The target is rubrerythrin from Bacteria candidate phyla.

Target sequence: MNIYRCTICGEASIAEKRPSDCPLCGAKKRYIKELEKVKGDDLFVVKKLSDESKKNLLLALNMETYNASFYKCASVNGDVETVKAVFKRLAKVAREHADIARKFLGLDPIILQEEECSLVSAENLQKAAVRCLEAVEFYKKAATEARESKISTFFKAMIDAEEEGGIVAKKMLNSGNQ

Starting minibinder sequence: NEEDEEEEELKEEIRKAHERFYRPIQEYIEVKKRGSPGSEEEAERLNEKAFKAYEETQRLRLKLYEFRRRMRRR

Here is the predicted structure of the unmutated complex.
């Protein structure tokens, strides 16, 4: 048994071998390191954020907060239980993405509100696919604008996580809720 | 009824506060495109304005959350 740490969100994992993705934020295996190789507890400390990164982190925080609120609504409302369970995971992941962004900014913990969503799970999946696509496009642009390695790495890790969320939503739409 | 009207009014306040968040961001993008002298100071000011608007939006969201909790307690 080994101890691994996600370099994106800081979540620890105890496993026989390195996890394929972070169970909290969805960051890919390449961001998960052995505990002794992750030095310090300054994971979210950046001495001087550029104005561009401040703007993009604030936009990310806002987008992920809205997405988490929508996914939470869809996890409770809807007509297909398996889809609602997927939205429960999407809400958790989006909330963690928002939490990372607010930590970089030095802001207080996020507050989610109930957001409107559909009582038809298929409509919620369609909206989720759009939100994930928009997030991918945002994070791609934000990554090219970031000069700080920690910020650029975070934005790049989010591209992969949002791409996976979009693929899941589309698969569930096509399978008729399998 | 009066509780529904109060909730809708608070939702409208949140929408307005959120618009005040986006406006400085849009101005920031335009200022950076121009690149004129003094644009860096203006960009910093616009970021601060967006931060304050985001914090106000969060305060209003907390207020709505507390309102809804009281209504559910009957």
């Amino acid at each position: 048994m080994n101890i691994y740490r996600c370099t994106i969100c800081g979540e620890a994992s105890i496993a026989e071998k390195r996890p394929s993705d972070c169970p909290l934020c969805g960051a890919k295996k390449r961001y998960i390191k052995e505990l002794e190789k992750v030095k310090g507890d300054d994971l979210f400390v950046v001495k001087k954020l550029s104005d561009e990164s401040k703007k993009n982190l604030l936009l990310a925080l806002n987008m992920e907060t809205y997405n988490a609120s929508f996914y939470k609504c869809a996890s409770v409302n809807g007509d297909v239980e398996t889809v609602k369970a997927v939205f429960k995971r999407l809400a958790k992941v989006a909330r963690e993405h928002a939490d990372i962004a607010r930590k970089f900014l030095g802001l207080d913990p996020i507050i989610l509100q109930e957001e409107e969503c559909s009582l038809v799970s298929a409509e919620n999946l369609q909206k989720a696919a759009v939100r994930c696509l928009e997030a991918v496009e945002f994070y791609k642009k934000a990554a090219t604008e970031a000069r700080e390695s920690k910020i650029s790495t975070f934005f790049k890790a989010m591209i992969d996580a949002e791409e996976e969320g979009g693929i899941v939503a589309k698969k569930m739409l096509n399978s008729g809720n399998q | 009824n009066e509780e529904d009207e109060e909730e809708e009014e608070l939702k409208e306040e949140i929408r307005k506060a959120h618009e005040r968040f986006y406006r400085p961001i849009q101005e920031y993008i335009e200022v950076k495109k121009r690149g004129s002298p003094g644009s860096e100071e203006e960009a910093e000011r616009l970021n601060e304005k967006a931060f304050k608007a985001y914090e106000e939006t969060q305060r209003l969201r907390l207020k709505l959350y507390e309102f809804r909790r009281r209504m559910r307690r009957r």

Every structure and effect on binding described here comes from computation, not experiment.

If F21R+E55L were the only difference from the starting baseline, would binding stay the same? Binder F21, in helix 1, rests against target L58, L59 and N62; binder E55, in helix 2, grazes target L107.

Prediction: No, it decreases, and the baseline stays. The binder docks differently, with R21 forming a salt bridge to target E134 and L55 making no lasting contact. A charge probably suits the leucine patch poorly.

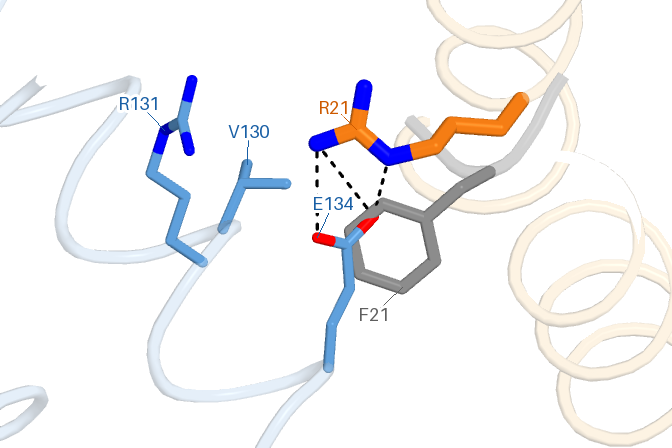
F21R near target V130, R131 and E134, with the old binder laid onto the new pose (old side chain gray, new orange, target residues blue). Dashes in these pictures mark polar contacts in a single prediction; some don't hold up in repeat predictions, and the text doesn't count them.

Does the Y28F+E44K+T57I mutant enhance binding? Binder Y28, in helix 1, lies against target D51, E52 and K55 and hydrogen-bonds to E52. In helix 2, E44 brushes target D51 and T57 has no regular partner.

Prediction: Yes, greatly, and it becomes the baseline. F28 keeps the packing without the hydrogen bonds, K44 brushes target D51, and I57 grazes target N62. Binder H18 loses its packing and R61 its hydrogen bond with target Y66. The hydroxyl seems dispensable, and lysine may suit the nearby aspartate better than glutamate, but no change is isolated.

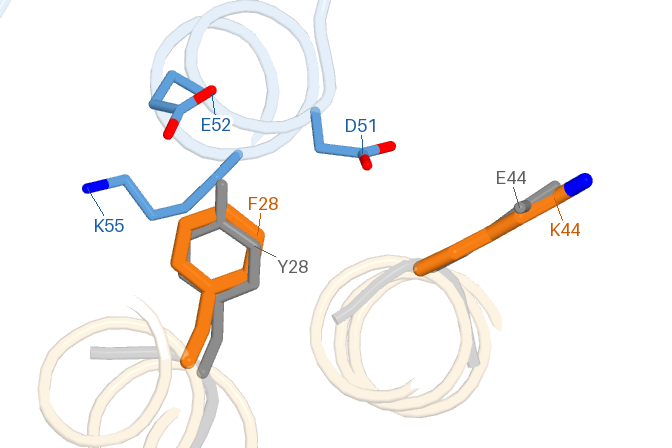
Y28F+E44K beside target D51, E52 and K55.

Does K11R+R61A+R68L strengthen or weaken the complex? Binder K11, in helix 1, has no lasting contact. In helix 2, R61 touches target Q113 and R68 forms a salt bridge with target E114.

Prediction: It weakens it sharply and is dropped. No reliable placement emerges, so new contacts cannot be read. Losing the salt bridge is one possible cause.

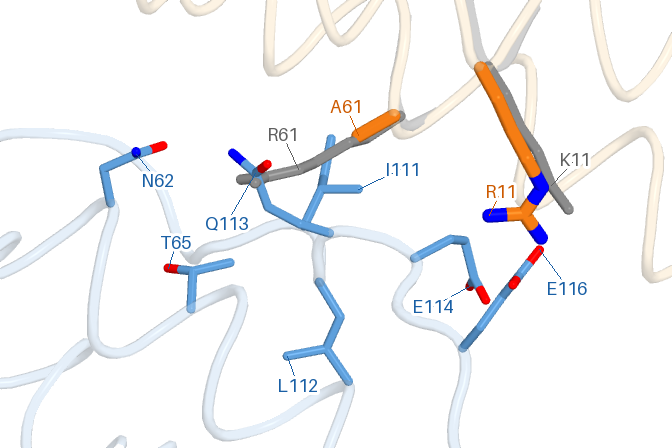
R61A+K11R with target residues including I111, Q113 and E114.

How does F28L+R61H affect recognition of the target? Binder F28 covers target D51, E52 and K55, while binder R61 meets target Q113.

Prediction: Recognition suffers badly, and the baseline stays. L28 retains only target K55, whereas H61 still reaches target Q113. New contacts from binder H18 to target Y66 and binder A43 to target D51 do not compensate. The missing ring may be the main cost.

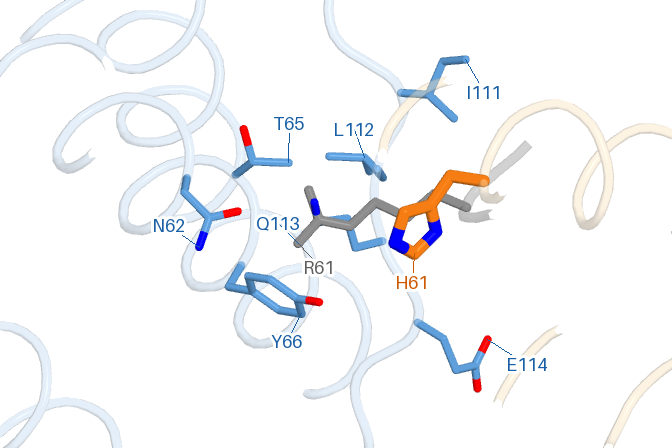
R61H with target residues including T65, Y66 and Q113.

If L62Q+R68V were the only difference from the baseline, would binding hold steady? Binder L62, in helix 2, sits against target I111, and binder R68 pairs with target E114.

Prediction: No, it falls steeply, and neither change is kept. The binder has no dependable docking position. Giving up both a hydrophobic contact and a charge pair could explain this.

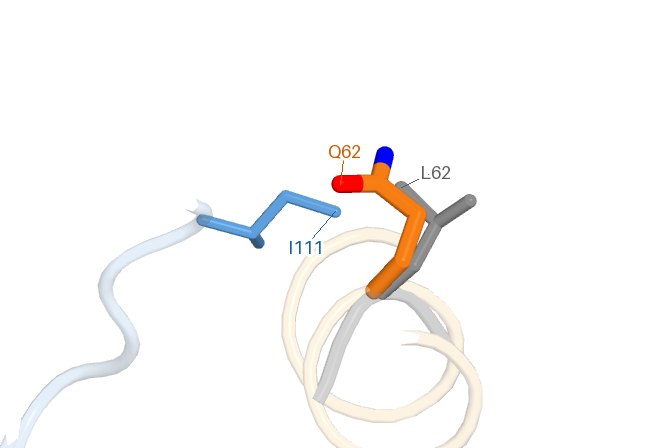
L62Q beside target I111, with the mutant laid onto the earlier design's pose.

Does the I14V+A50I+L64A mutant enhance binding? Binder I14 (helix 1) and L64 (helix 2) skim target Q113, and binder A50 (helix 2) skims target L58.

Prediction: No, it reduces binding and is set aside. I50 now packs against target L58, V14 still skims target Q113, and A64 loses touch. Binder R61 gains contacts with target N62 and T65. These contacts do not readily explain the decline.

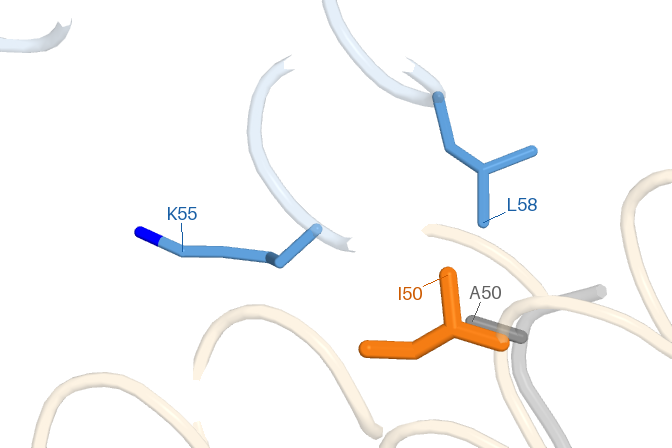
A50I beside target K55 and L58.

Does F28L+L64I strengthen or weaken the complex? Binder F28 spans target D51, E52 and K55; binder L64 just reaches target Q113.

Prediction: It weakens it greatly, so the baseline stands. L28 only grazes target K55, I64 has no steady partner, and binder L62 stops packing against target I111. Both mutants containing F28L fare badly, suggesting that leucine cannot replace the broad aromatic face.

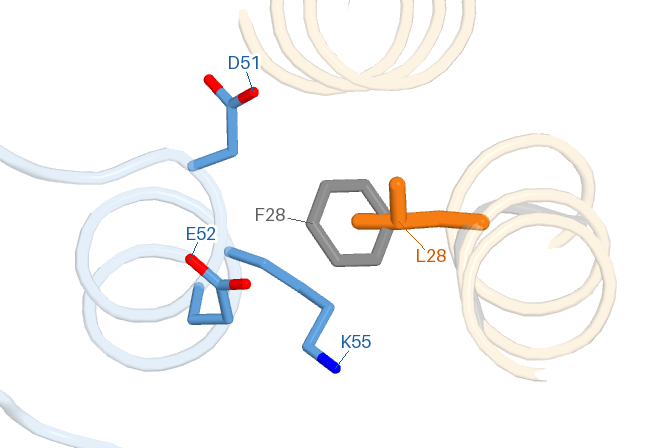
F28L beside target D51, E52 and K55.

What does K32Y+K44H+Q58D do to recognition? Binder K32, in helix 1, forms a salt bridge with target E52. In helix 2, K44 lightly touches target D51, and Q58 brushes target I110 and I111.

Prediction: Recognition suffers heavily, and the mutant is discarded. Y32 rests on target E52, binder H44 and N47 hydrogen-bond to target D51, and D58 grazes target I111. Removing two positive charges and adding a negative one probably works against a site rich in acidic residues.

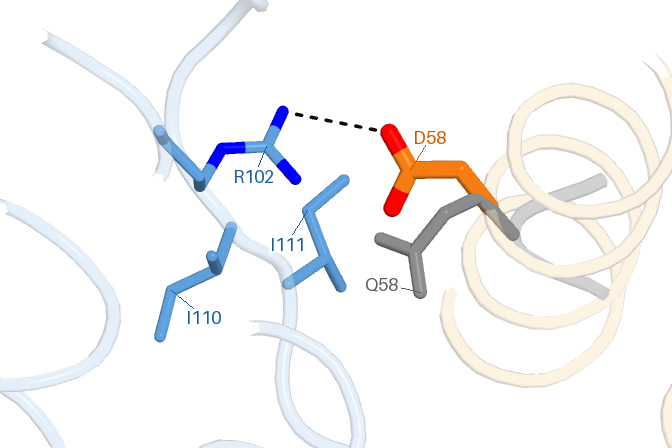
Q58D near target R102, I110 and I111.

If H18N+N47L were the only difference from the baseline, would binding remain the same? Binder H18, in helix 1, hydrogen-bonds to target N62, and binder N47, in helix 2, to the backbone of target D51.

Prediction: No, it increases, giving a new baseline. N18 keeps the bond and packs against target Y66, while L47 nestles against target D51, K54 and K55. Binder K44 gains a salt bridge to target D51, and binder I14 and R61 settle against target Q113 and Y66, respectively. Leucine may suit the hydrocarbon stems of the lysines, though either change could be responsible.

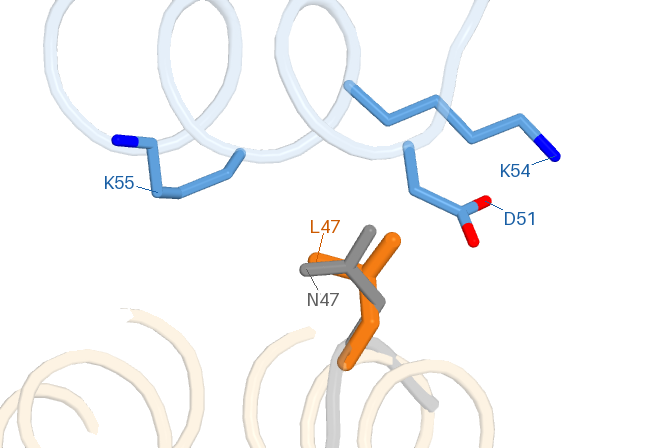
N47L beside target D51, K54 and K55.

Does the K11L+F21A+R68M mutant enhance binding? Binder K11 has no regular partner, F21 lies on target L58, L59 and N62, and binder R68 pairs with target E114.

Prediction: No, it reduces binding severely and is not kept. The bound arrangement is uncertain. Losing the ring over the leucines, the salt bridge, or both is the likely cause.

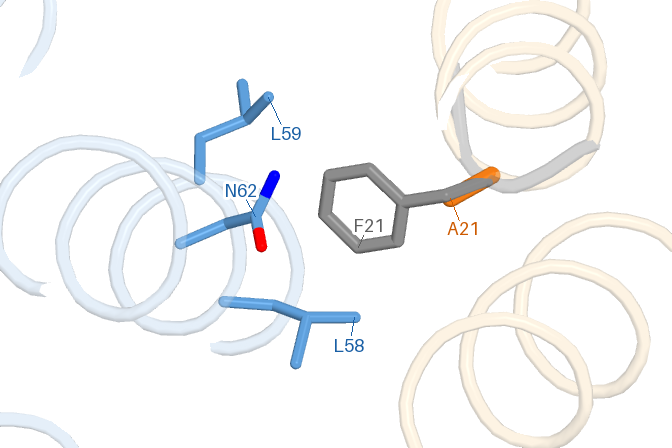
F21A beside target L58, L59 and N62, with the mutant laid onto the earlier design's pose.

Does I29L+L47F+Q58L strengthen or weaken the complex? Binder I29, in helix 1, grazes target K55; binder L47 fits against target D51, K54 and K55; and binder Q58 skims the target loop at P109, I110 and I111.

Prediction: It weakens it substantially, and the baseline stays. No trustworthy pose results. Phenylalanine might be too bulky at position 47, or the glutamine might matter, but there are no contacts to judge by.

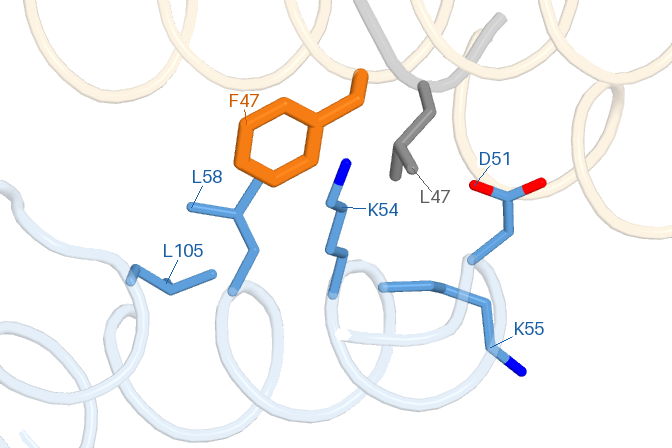
L47F among target D51, K54, K55, L58 and L105.

How does Y22F+P24A affect recognition? In binder helix 1, Y22 leans on target L59 and hydrogen-bonds to target N62, while P24 makes no sustained contact.

Prediction: Recognition looks essentially the same, and the baseline is retained. F22 keeps the packing but loses the hydrogen bond, and binder E40 no longer sits close to the like-charged target D51. Either the bond contributes little or its loss is offset.

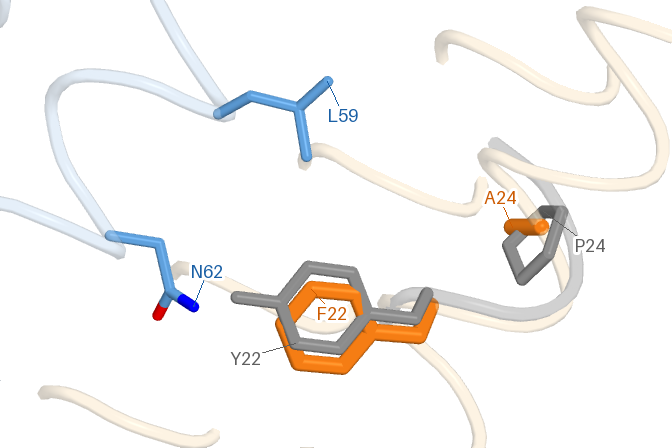
Y22F+P24A with target L59 and N62.

If K11R+P24A+R61A were the only difference from the baseline, would binding be unchanged? Binder K11 and P24 lack steady partners. Binder R61 lies against target Y66, I111 and Q113 and hydrogen-bonds to Q113.

Prediction: No, it increases, and this mutant becomes the baseline. R11 hydrogen-bonds to the backbone of target E114, A24 still lacks a partner, and A61 retains target I111. Binder Y54, Q58 and L64 gain packing against target N62, I111 and E114, respectively, while binder I14 loses its packing against target Q113. A smaller residue 61 may let the target loop settle closer. K11R+R61A fares badly alongside R68L on an earlier baseline, which casts suspicion on losing R68.

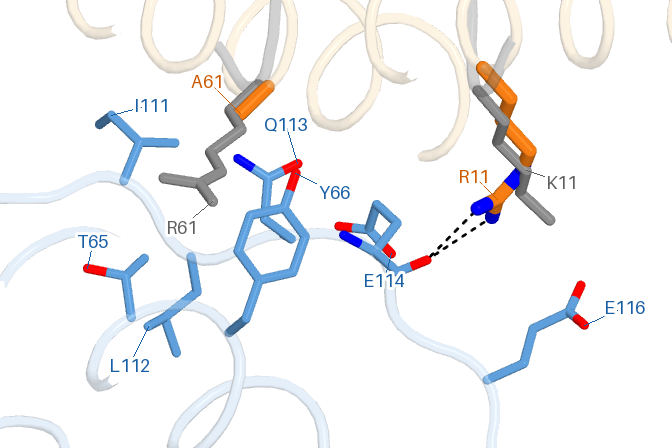
R61A+K11R with target residues including Y66, I111, Q113 and E114.

Does the Y54W+Y65H mutant enhance binding? In binder helix 2, Y54 covers target L58, L61, N62 and L107, and binder Y65 grazes target E114.

Prediction: No, binding is about the same, so the baseline stays. W54 trades target L107 for T65, and H65 hydrogen-bonds to target E114, while binder A61 stops packing against target I111. Gains and losses plausibly cancel.

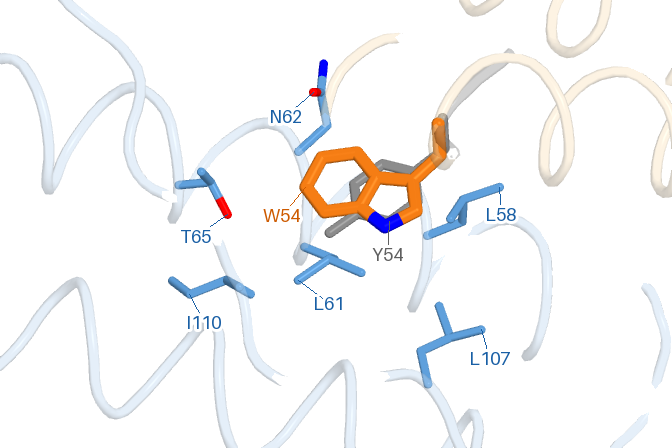
Y54W with target residues including L58, L61, N62, T65 and L107.

Does F51Y+A61G strengthen or weaken the complex? Binder F51, in helix 2, sits among target K54, L58, L105 and L107, and binder A61 touches target I111.

Prediction: It does neither appreciably and is not adopted. Y51 keeps target L58 and L105, and G61 only brushes target I111 and Q113. New packing between binder I57 and target Y66 may offset the losses.

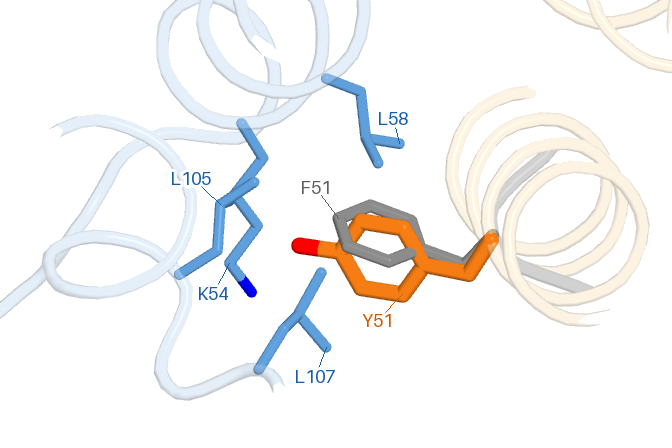
F51Y among target K54, L58, L105 and L107.

The best design overall carries K11R+H18N+P24A+Y28F+E44K+N47L+T57I+R61A. Its interface is confidently modelled, and it is predicted to bind far better than the start.

Final sequence: NEEDEEEEELREEIRKANERFYRAIQEFIEVKKRGSPGSEEEAKRLLEKAFKAYEEIQRLALKLYEFRRRMRRR

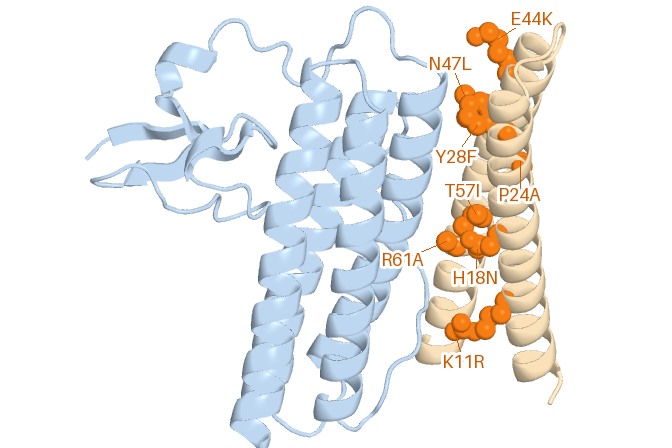
The final complex, with the target pale blue, the binder pale orange and side chains that differ from the start as orange spheres.

The predictions favor a hydrophobic core in which binder F21, Y22, I25, F51 and Y54 cover target L58, L59, L61, L105 and L107. Aromatic swaps at binder positions 22, 51 and 54 appear tolerated. Against the target stretch from D51 to K55, they favor phenylalanine at 28 and leucine at 47, with lysines at 32 and 44 near the acidic residues. Binder N18 supplies a compact polar partner for target N62 and Y66. Along the target loop, they favor a small residue at 61, Q58 and L62 against target I111, and arginines at 11 and 68 for the backbone and side chain of target E114.

The predictions argue against removing the rings at binder positions 21 and 28, replacing R68 with an uncharged residue, or making the binding face more negative, and possibly against enlarging L47. Because every mutant combines changes, these preferences for individual positions remain inferences.